Designing a minibinder for a Bacillales receiver domain

The chemical problem at this site is to cover a mostly helical surface where isoleucine, methionine and valine lie among glutamines and a loop arginine. Nonpolar groups gain from burial, whereas polar ones need partners to replace the water they lose. The target is the cyclic-phosphate processing Receiver domain-containing protein from Bacillales, and the binder has 73 residues. All structures and outcomes here are computed, not measured.

Target sequence: MIHVYLDDSRPCPQGFVLAKDAKECITLLEECEVDILSLDHDLGWMSKQTGMDVVIWLIQHRKFPRTIYIHTSSPSACTQMYQMLGTVKPDRMGLFAHRMPEEVLLGVAQGTYPSKP

Starting binder: NNFFLPEDKVMAYIKMMQKLKAEIKAGKLTPEEAEKKMKEGIKAMRENGEFTEEDEKSFTKFSEIVFDILKEQ

The two are predicted to dock like this:
């Protein structure tokens, strides 16, 4: 399993695979089993797609990671992405309308984060 | 293969979906009845000019996937 960080501007956390746009993120979701997915909404002025487009793709293809964090600083974008996923998420999937807690970041960086409970 | 949902109209869809899910949870609707009501709501949004023909097609296809997921749960 891998951990994916979708962001066009922030530093990628240690232990994560960076996706700088929606197409890169979707390629990783298609080709890999993803444990943590952390999503921004705004992906830069040149991007035609946003983190919402990744959310729509996840639902359309029924490809749900084990855990999703929504780390965007836009409260309205965060709420919309959270509510869209919340309409359909499987019970097993964790969904959090906030950035990863420090203990999760440290656990992944140190290789101590559990990939399965 | 992929379809596009206009992000500025996604909130209207979410509000309709949240209402229907609450009615399923309350035992007022089956998922099948809720899907029918969602399609009727999307068509009404088209008829009142808030959705384009393309919006109606996209949200209807997306809602079919959503309700298939809910029927499996």
């Amino acid at each position: 399993m891998i951990h994916v960080y979708l962001d066009d501007s922030r530093p990628c956390p240690q232990g994560f695979v960076l996706a700088k746009d929606a197409k890169e993120c979707i390629t990783l979701l298609e080709e890999c089993e993803v444990d943590i997915l952390s999503l921004d909404h705004d992906l830069g002025w040149m991007s035609k797609q946003t983190g919402m487009d990744v959310v729509i793709w996840l639902i359309q293809h029924r490809k749900f990671p084990r855990t999703i964090y929504i780390h965007t600083s836009s409260p309205s974008a965060c709420t919309q992405m959270y509510q869209m996923l919340g309409t359909v998420k499987p019970d097993r999937m964790g969904l959090f309308a906030h950035r990863m807690p420090e203990e999760v970041l440290l656990g992944v960086a140190q290789g101590t984060y559990p990939s399965k409970p | 293969n992929n379809f596009f949902l206009p992000e500025d109209k996604v909130m209207a869809y979410i509000k309709m979906m949240q209402k229907l899910k609450a009615e399923i949870k309350a035992g007022k609707l089956t998922p099948e009845e809720a899907e029918k009501k969602m399609k009727e709501g999307i068509k009404a949004m088209r008829e009142n000019g808030e959705f384009t023909e393309e919006d109606e097609k996209s949200f209807t296809k997306f809602s079919e996937i959503v309700f298939d997921i809910l029927k499996e749960q």

Initially, binder helix 1 lies along target Gln80, Met84 and Thr87, while helix 3 meets target Ile56, Ile59, Gln60, Arg62 and Val88. Each design modifies the incumbent, the best binder so far. Replaced residues always belong to the binder, and the residues they contact to the target.

1. The first design combines Asn2Glu, Phe62Val and Ile65Met. Loop residue Asn2 only grazes the target; on helix 3, Phe62 rests against Ile56, Ile59 and Met84, and Ile65 against Gln60. Our model suggests that the combination greatly hinders recognition. Met65 adds Ile59, but Glu2 and Val62 make no lasting contact, and binder Gln73 loses its hydrogen bond to the Val88 backbone. Valine may be too short for the nonpolar patch, though its effect is not isolated.

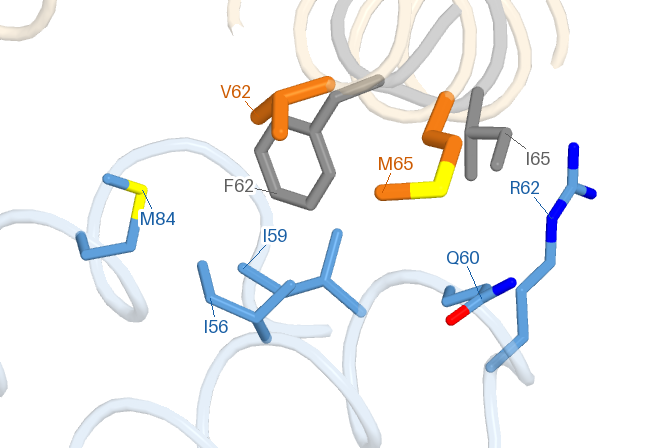
Ile65Met and Phe62Val, with old side chains gray, new ones orange, and target Ile56, Ile59, Gln60, Arg62 and Met84 blue. The close-ups each come from a single predicted structure, whose polar contacts are dashed; the text counts only contacts that most of the models share.

2. Phe4Ala changes a loop residue with no steady contact, and Phe62Gly removes the ring facing Ile56, Ile59 and Met84. I'd call the pair a predicted loser for binding, by a wide margin. The binder cannot be placed reliably, plausibly because glycine covers no nonpolar surface and also destabilizes helices.

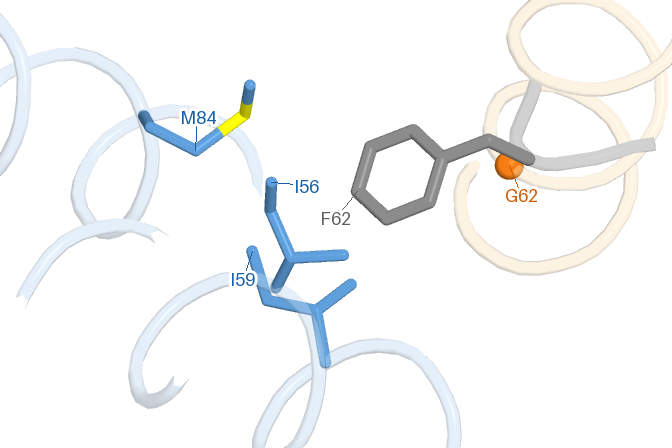
Phe62Gly, overlaid on the earlier pose, with target Ile56, Ile59 and Met84.

3. Ile65Thr puts a smaller, more polar residue where isoleucine meets Gln60. The prediction for this replacement: it leaves binding about as is, and the incumbent stays. Thr65 still touches Gln60, although binder Tyr13 slips off Met84. This position apparently need not be wholly hydrophobic.

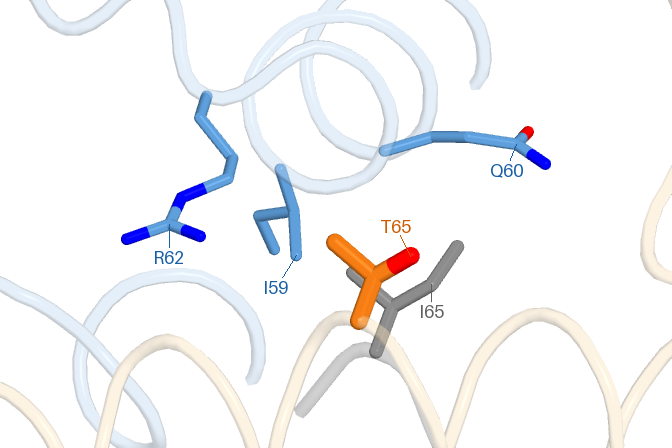
Ile65Thr beside target Ile59, Gln60 and Arg62.

4. Lys21Arg, Phe62Ala and Ile69Met come together. Lys21, on helix 1, hydrogen-bonds to the Thr87 backbone; on helix 3, Phe62 covers the nonpolar patch and Ile69 lies against Arg62 and Val88. Here's my read on the prediction: probably a large loss in affinity. No dependable binding geometry emerges. I suspect alanine's short reach, but the other replacements could contribute.

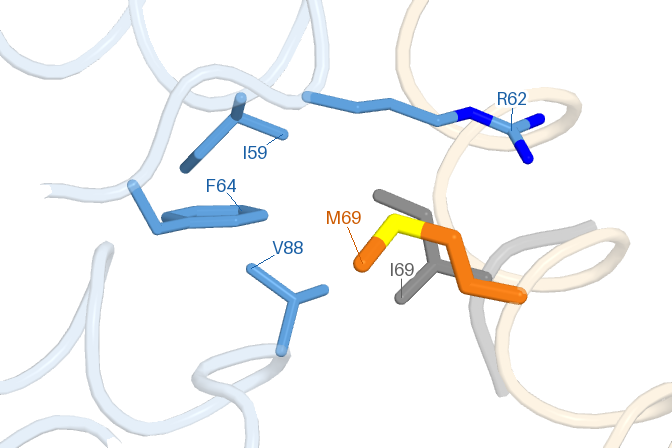
Ile69Met, overlaid on the earlier pose, with target Ile59, Arg62, Phe64 and Val88.

5. The change is Ile14Ala with Phe62Lys, where Ile14 on helix 1 touches Gln80 and shares Met84 with Phe62. The computed effect on the binder's hold: much looser. The model finds no convincing placement. Shrinking one hydrophobic residue while introducing a charge opposite the nonpolar patch could undermine both contact helices.

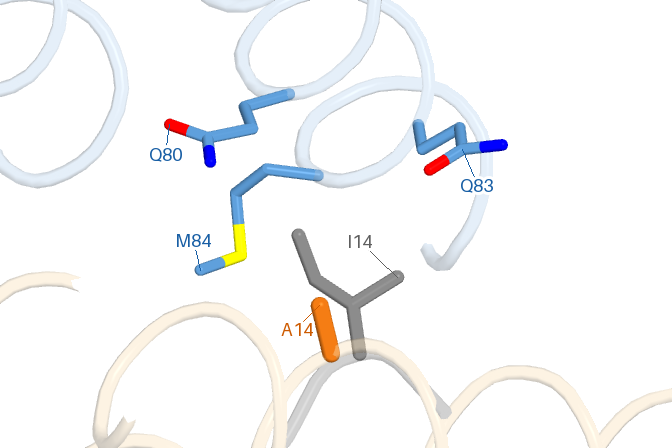
Ile14Ala, overlaid on the earlier pose, with target Gln80, Gln83 and Met84.

6. Met11Gln replaces a helix 1 methionine that leans on Gln80. Our model suggests that it enhances recognition, and this design becomes the incumbent. Gln11 now hydrogen-bonds to Gln80. The likely advantage is that glutamine keeps a similar reach while giving the target's amide a polar partner.

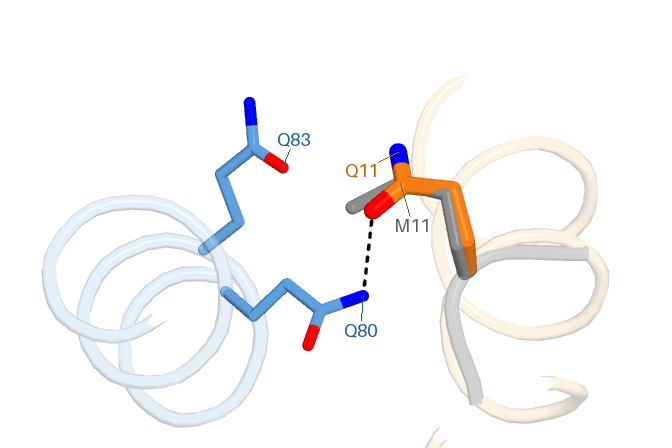
Met11Gln beside target Gln80 and Gln83.

7. Next are Phe3Leu, Gln18Glu and Ile69Gln. Loop residue Phe3 meets Gln60 through packing and a backbone hydrogen bond, Gln18 on helix 1 brushes Gln83, and Ile69 contacts Arg62 and Val88. I'd call this set a heavy loser for predicted binding. Its position on the target is uncertain. A polar amide beside Val88 may be costly, but the three effects cannot be separated.

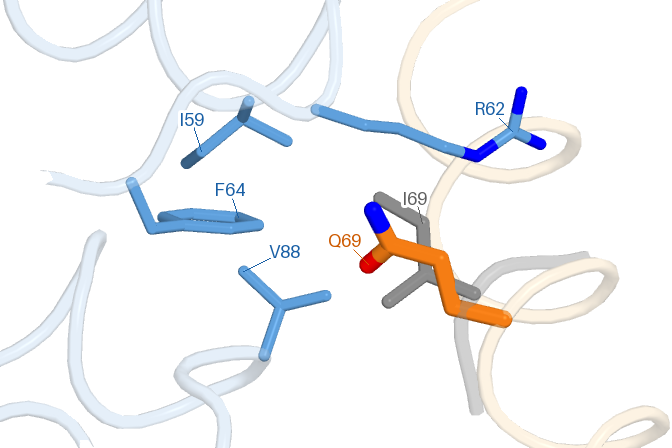
Ile69Gln, overlaid on the earlier pose, with target Ile59, Arg62, Phe64 and Val88.

8. Gln11Phe and Ile65Lys replace the hydrogen-bond partner of Gln80 and a neighbor of Gln60. The prediction for this pair: it greatly weakens binding. Phe11 only skims Gln80, Lys65 stays against Gln60, and binder Tyr13 loses Met84. The missing hydrogen bond probably matters, and lysine may also be unwelcome near the target's positive Arg62.

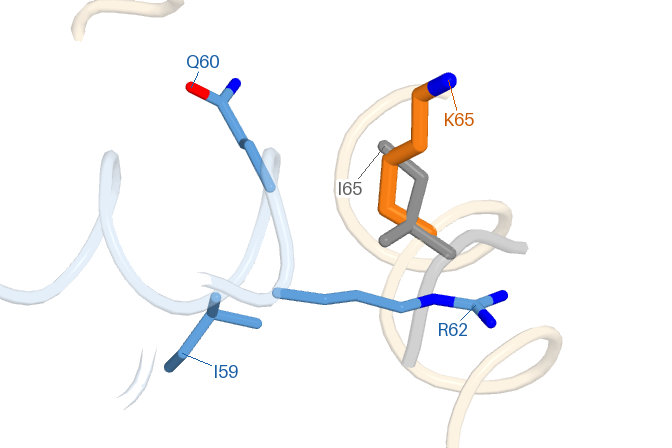
Ile65Lys beside target Ile59, Gln60 and Arg62.

9. Asp68Glu lengthens a helix 3 side chain that forms a salt bridge with Arg62. My read on the modelled affinity: probably no real difference, so the incumbent keeps Asp68. Glu68 hardly touches Arg62. The bridge seems dispensable, perhaps because binder Glu72 pairs with the same arginine.

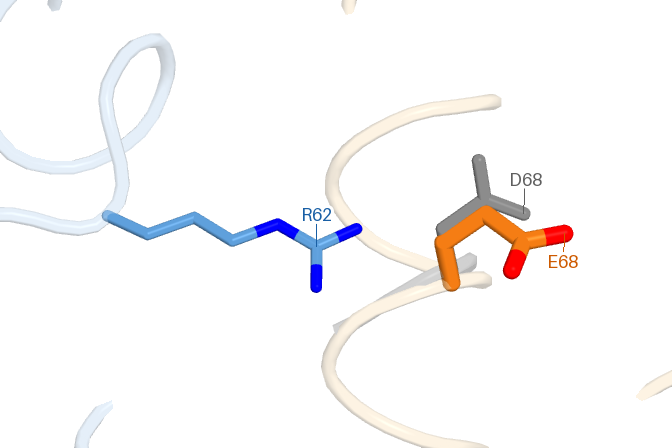
Asp68Glu beside target Arg62.

10. The change is Leu5Ser with Lys36Ala. Leu5 reaches from the N-terminal loop to Ile56, while Lys36 on helix 2 has no regular target partner. The expected effect on the hold: far looser. There is no trustworthy complex to inspect. This incumbent may depend on the leucine contact, or Lys36 may support the binder's own fold.

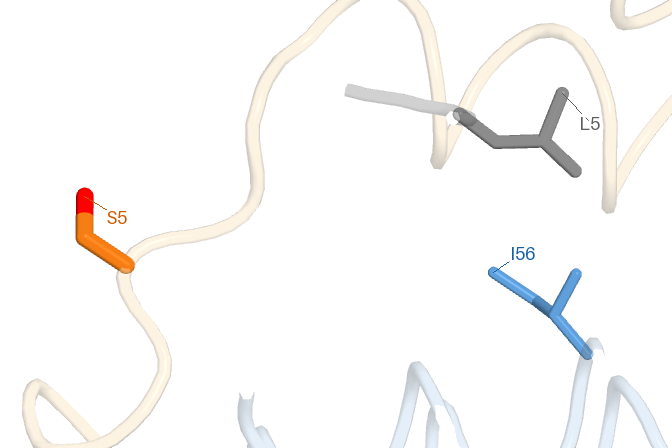
Leu5Ser, overlaid on the earlier pose, with target Ile56.

11. Tyr13Phe, Ile14Leu and Met17Ala all fall on helix 1. Tyr13 touches Met84, Ile14 sits among Gln80, Gln83 and Met84, and Met17 meets Thr87. Our model suggests that together they scarcely affect recognition, and they are not kept. Leu14 preserves the isoleucine's contacts, Phe13 and Ala17 largely disengage, and binder Ile65 gains Ile59. I infer some latitude at 13 and 17, although opposing effects could cancel.

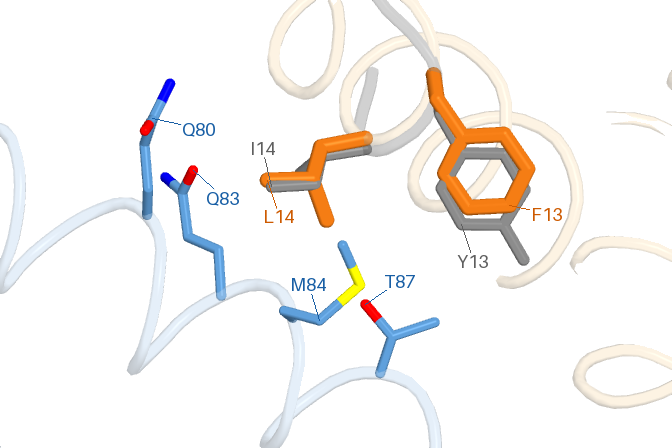
Ile14Leu and Tyr13Phe beside target Gln80, Gln83, Met84 and Thr87.

12. Glu7Asn alters a helix 1 residue that hydrogen-bonds to His41 and Thr50 and lies against His41 and Met52. I'd call it a loser for predicted binding. Asn7 gives up those contacts and makes only a backbone hydrogen bond to Gln80, suggesting that glutamate's length, charge or both are useful.

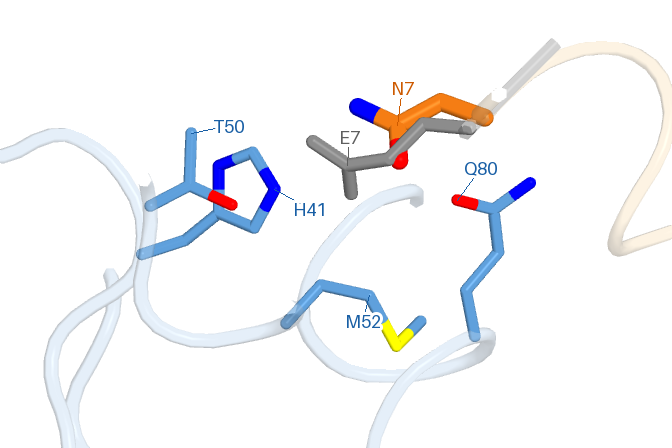
Glu7Asn beside target His41, Thr50, Met52 and Gln80.

13. Asn2Thr accompanies Val10Ser. Asn2 lightly brushes Trp57, Gln60 and His61, and Val10 on helix 1 rests on Met84. The prediction for these replacements: they weaken binding. Thr2 remains marginal, and Ser10 only grazes Met52, Gln80 and Met84. Binder Gln11 and Ile14 both lose Gln80, although Glu7 gains a backbone hydrogen bond to it and Phe62 picks up Gln60. Serine is probably too small and polar for a place beside the target's methionines.

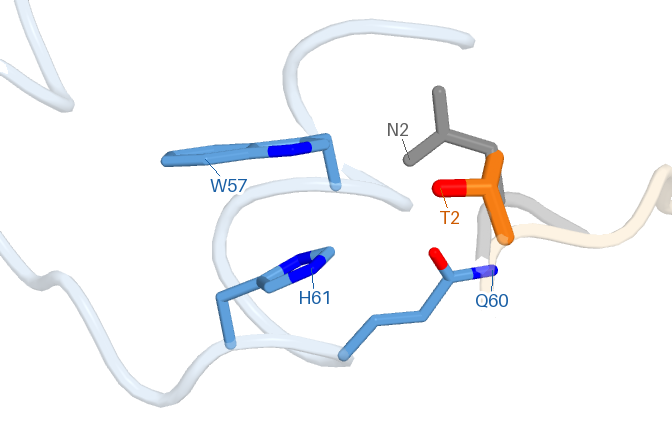
Asn2Thr beside target Trp57, Gln60 and His61.

14. Val10Met is paired with Ile65Thr, at positions touching Met84 and Gln60 respectively. Here's my read on the calculation: probably a gain in affinity, and both enter the incumbent. Met10 reaches Met52 and Gln80, while Thr65 keeps Gln60. Binder Phe3 takes over Ile56 from Leu5, Glu7 trades His41 for a backbone hydrogen bond to Gln80, and Gln11 adds a hydrogen bond to Gln83. Since Ile65Thr alone is neutral in design 3, the longer nonpolar side chain at 10 is the likelier cause.

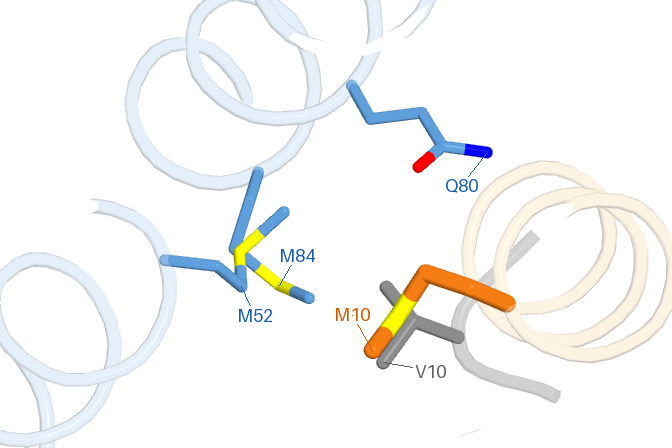
Val10Met beside target Met52, Gln80 and Met84.

15. The change comprises Leu5Ser, Phe51Tyr and Phe62Leu. Loop residues Leu5 and Phe51 have no stable target contact in this incumbent, while Phe62 touches Ile56, Ile59, Gln60 and Met84. The predicted effect on the hold: tighter, so all three are carried forward. Leu62 retains Ile56 and Ile59, binder Met10 gains Met84, and Ser5 and Tyr51 stay disengaged. Binder Phe3 loses Ile56, and Gln11 and Gln18 lose Gln83. These contacts do not clearly explain the gain, but leucine appears sufficient for the patch. Serine may be tolerated here, unlike in design 10, because Leu5 has already left Ile56.

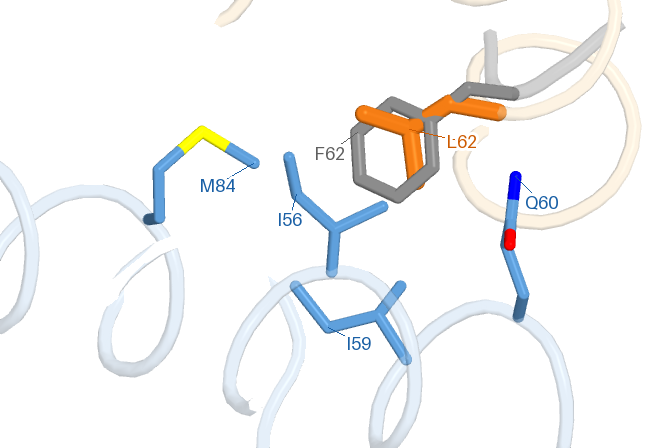
Phe62Leu beside target Ile56, Ile59, Gln60 and Met84.

16. This design carries Met17Asn, Leu62Gln and Val66Tyr. Met17 lies on Met84 and Thr87, Leu62 on Ile56 and Ile59, and Val66, on helix 3, on Val88. Our model suggests that the set severely hinders recognition. No credible binding mode results. Polar amides facing nonpolar surface could be responsible, as could crowding by the tyrosine.

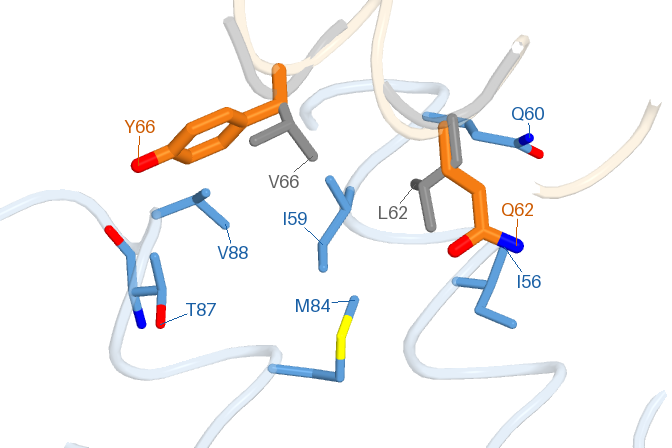
Leu62Gln and Val66Tyr, overlaid on the earlier pose, with target Ile56, Ile59, Gln60, Met84, Thr87 and Val88.

17. Glu7Ala, Lys21Gln and Lys61Arg are tried together. Glu7 now has a hydrogen bond to Ser76 and a backbone one to Gln80, Lys21 bonds to the Thr87 backbone, and Lys61 on helix 3 skims Gln60. I'd call the trio a big loser for modelled binding. Ala7 keeps only the backbone bond, Gln21 still bonds to Thr87 and also rests against it, and Arg61 remains peripheral. Binder Met17 loses Met84. Given design 12, I chiefly suspect the missing carboxylate, though it is not isolated here.

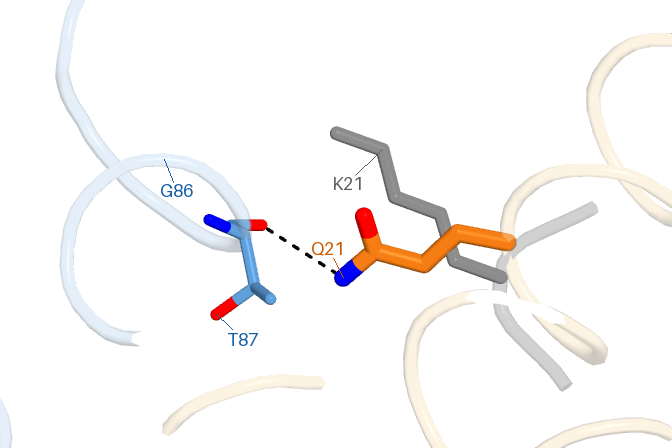
Lys21Gln beside target Gly86 and Thr87.

18. Glu7Tyr, Ile14Ala and Leu62His span both contact helices. Glu7 bonds to Ser76 and Gln80, Ile14 contacts Gln80, Gln83 and Met84, and Leu62 covers Ile56 and Ile59. My read on the prediction: probably a steep loss in affinity, leaving the incumbent in place. The model cannot settle on an arrangement. Losing the carboxylate, shortening residue 14 and putting a polar ring against isoleucines may each contribute.

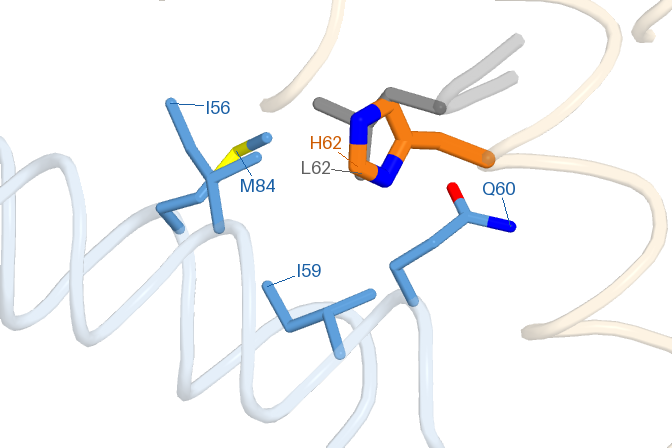
Leu62His beside target Ile56, Ile59, Gln60 and Met84.

The best overall is design 15, which carries Leu5Ser, Val10Met, Met11Gln, Phe51Tyr, Phe62Leu and Ile65Thr. It is predicted to bind far better than the start, with a confidently modelled interface.

Final binder: NNFFSPEDKMQAYIKMMQKLKAEIKAGKLTPEEAEKKMKEGIKAMRENGEYTEEDEKSFTKLSETVFDILKEQ

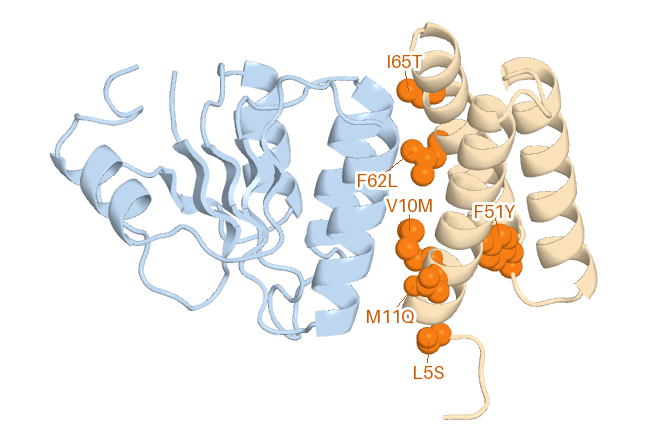
The final complex, with the target pale blue, the binder pale orange, and side chains that differ from the start as orange spheres.

The predictions favor a nonpolar center with matched polar partners around it. On binder helix 1, that means methionine at 10 for target Met52 and Met84, isoleucine or perhaps leucine at 14, glutamine at 11 to hydrogen-bond with Gln80, and glutamate at 7 to reach polar groups such as Ser76. On helix 3, they favor a substantial hydrophobic residue at 62, leucine or phenylalanine, against target Ile56 and Ile59. The best design also retains Val66 and Ile69 against Val88, Lys21 at the Thr87 backbone and Glu72 paired with Arg62, though none is tested alone. Position 65 accepts threonine, and the salt bridge from 68 looks optional.

Much of the evidence comes from combined replacements, but the predictions argue against short, polar or charged residues at binder position 62, small ones at 10 and 14, and giving up the side-chain hydrogen bonds at 7 and 11.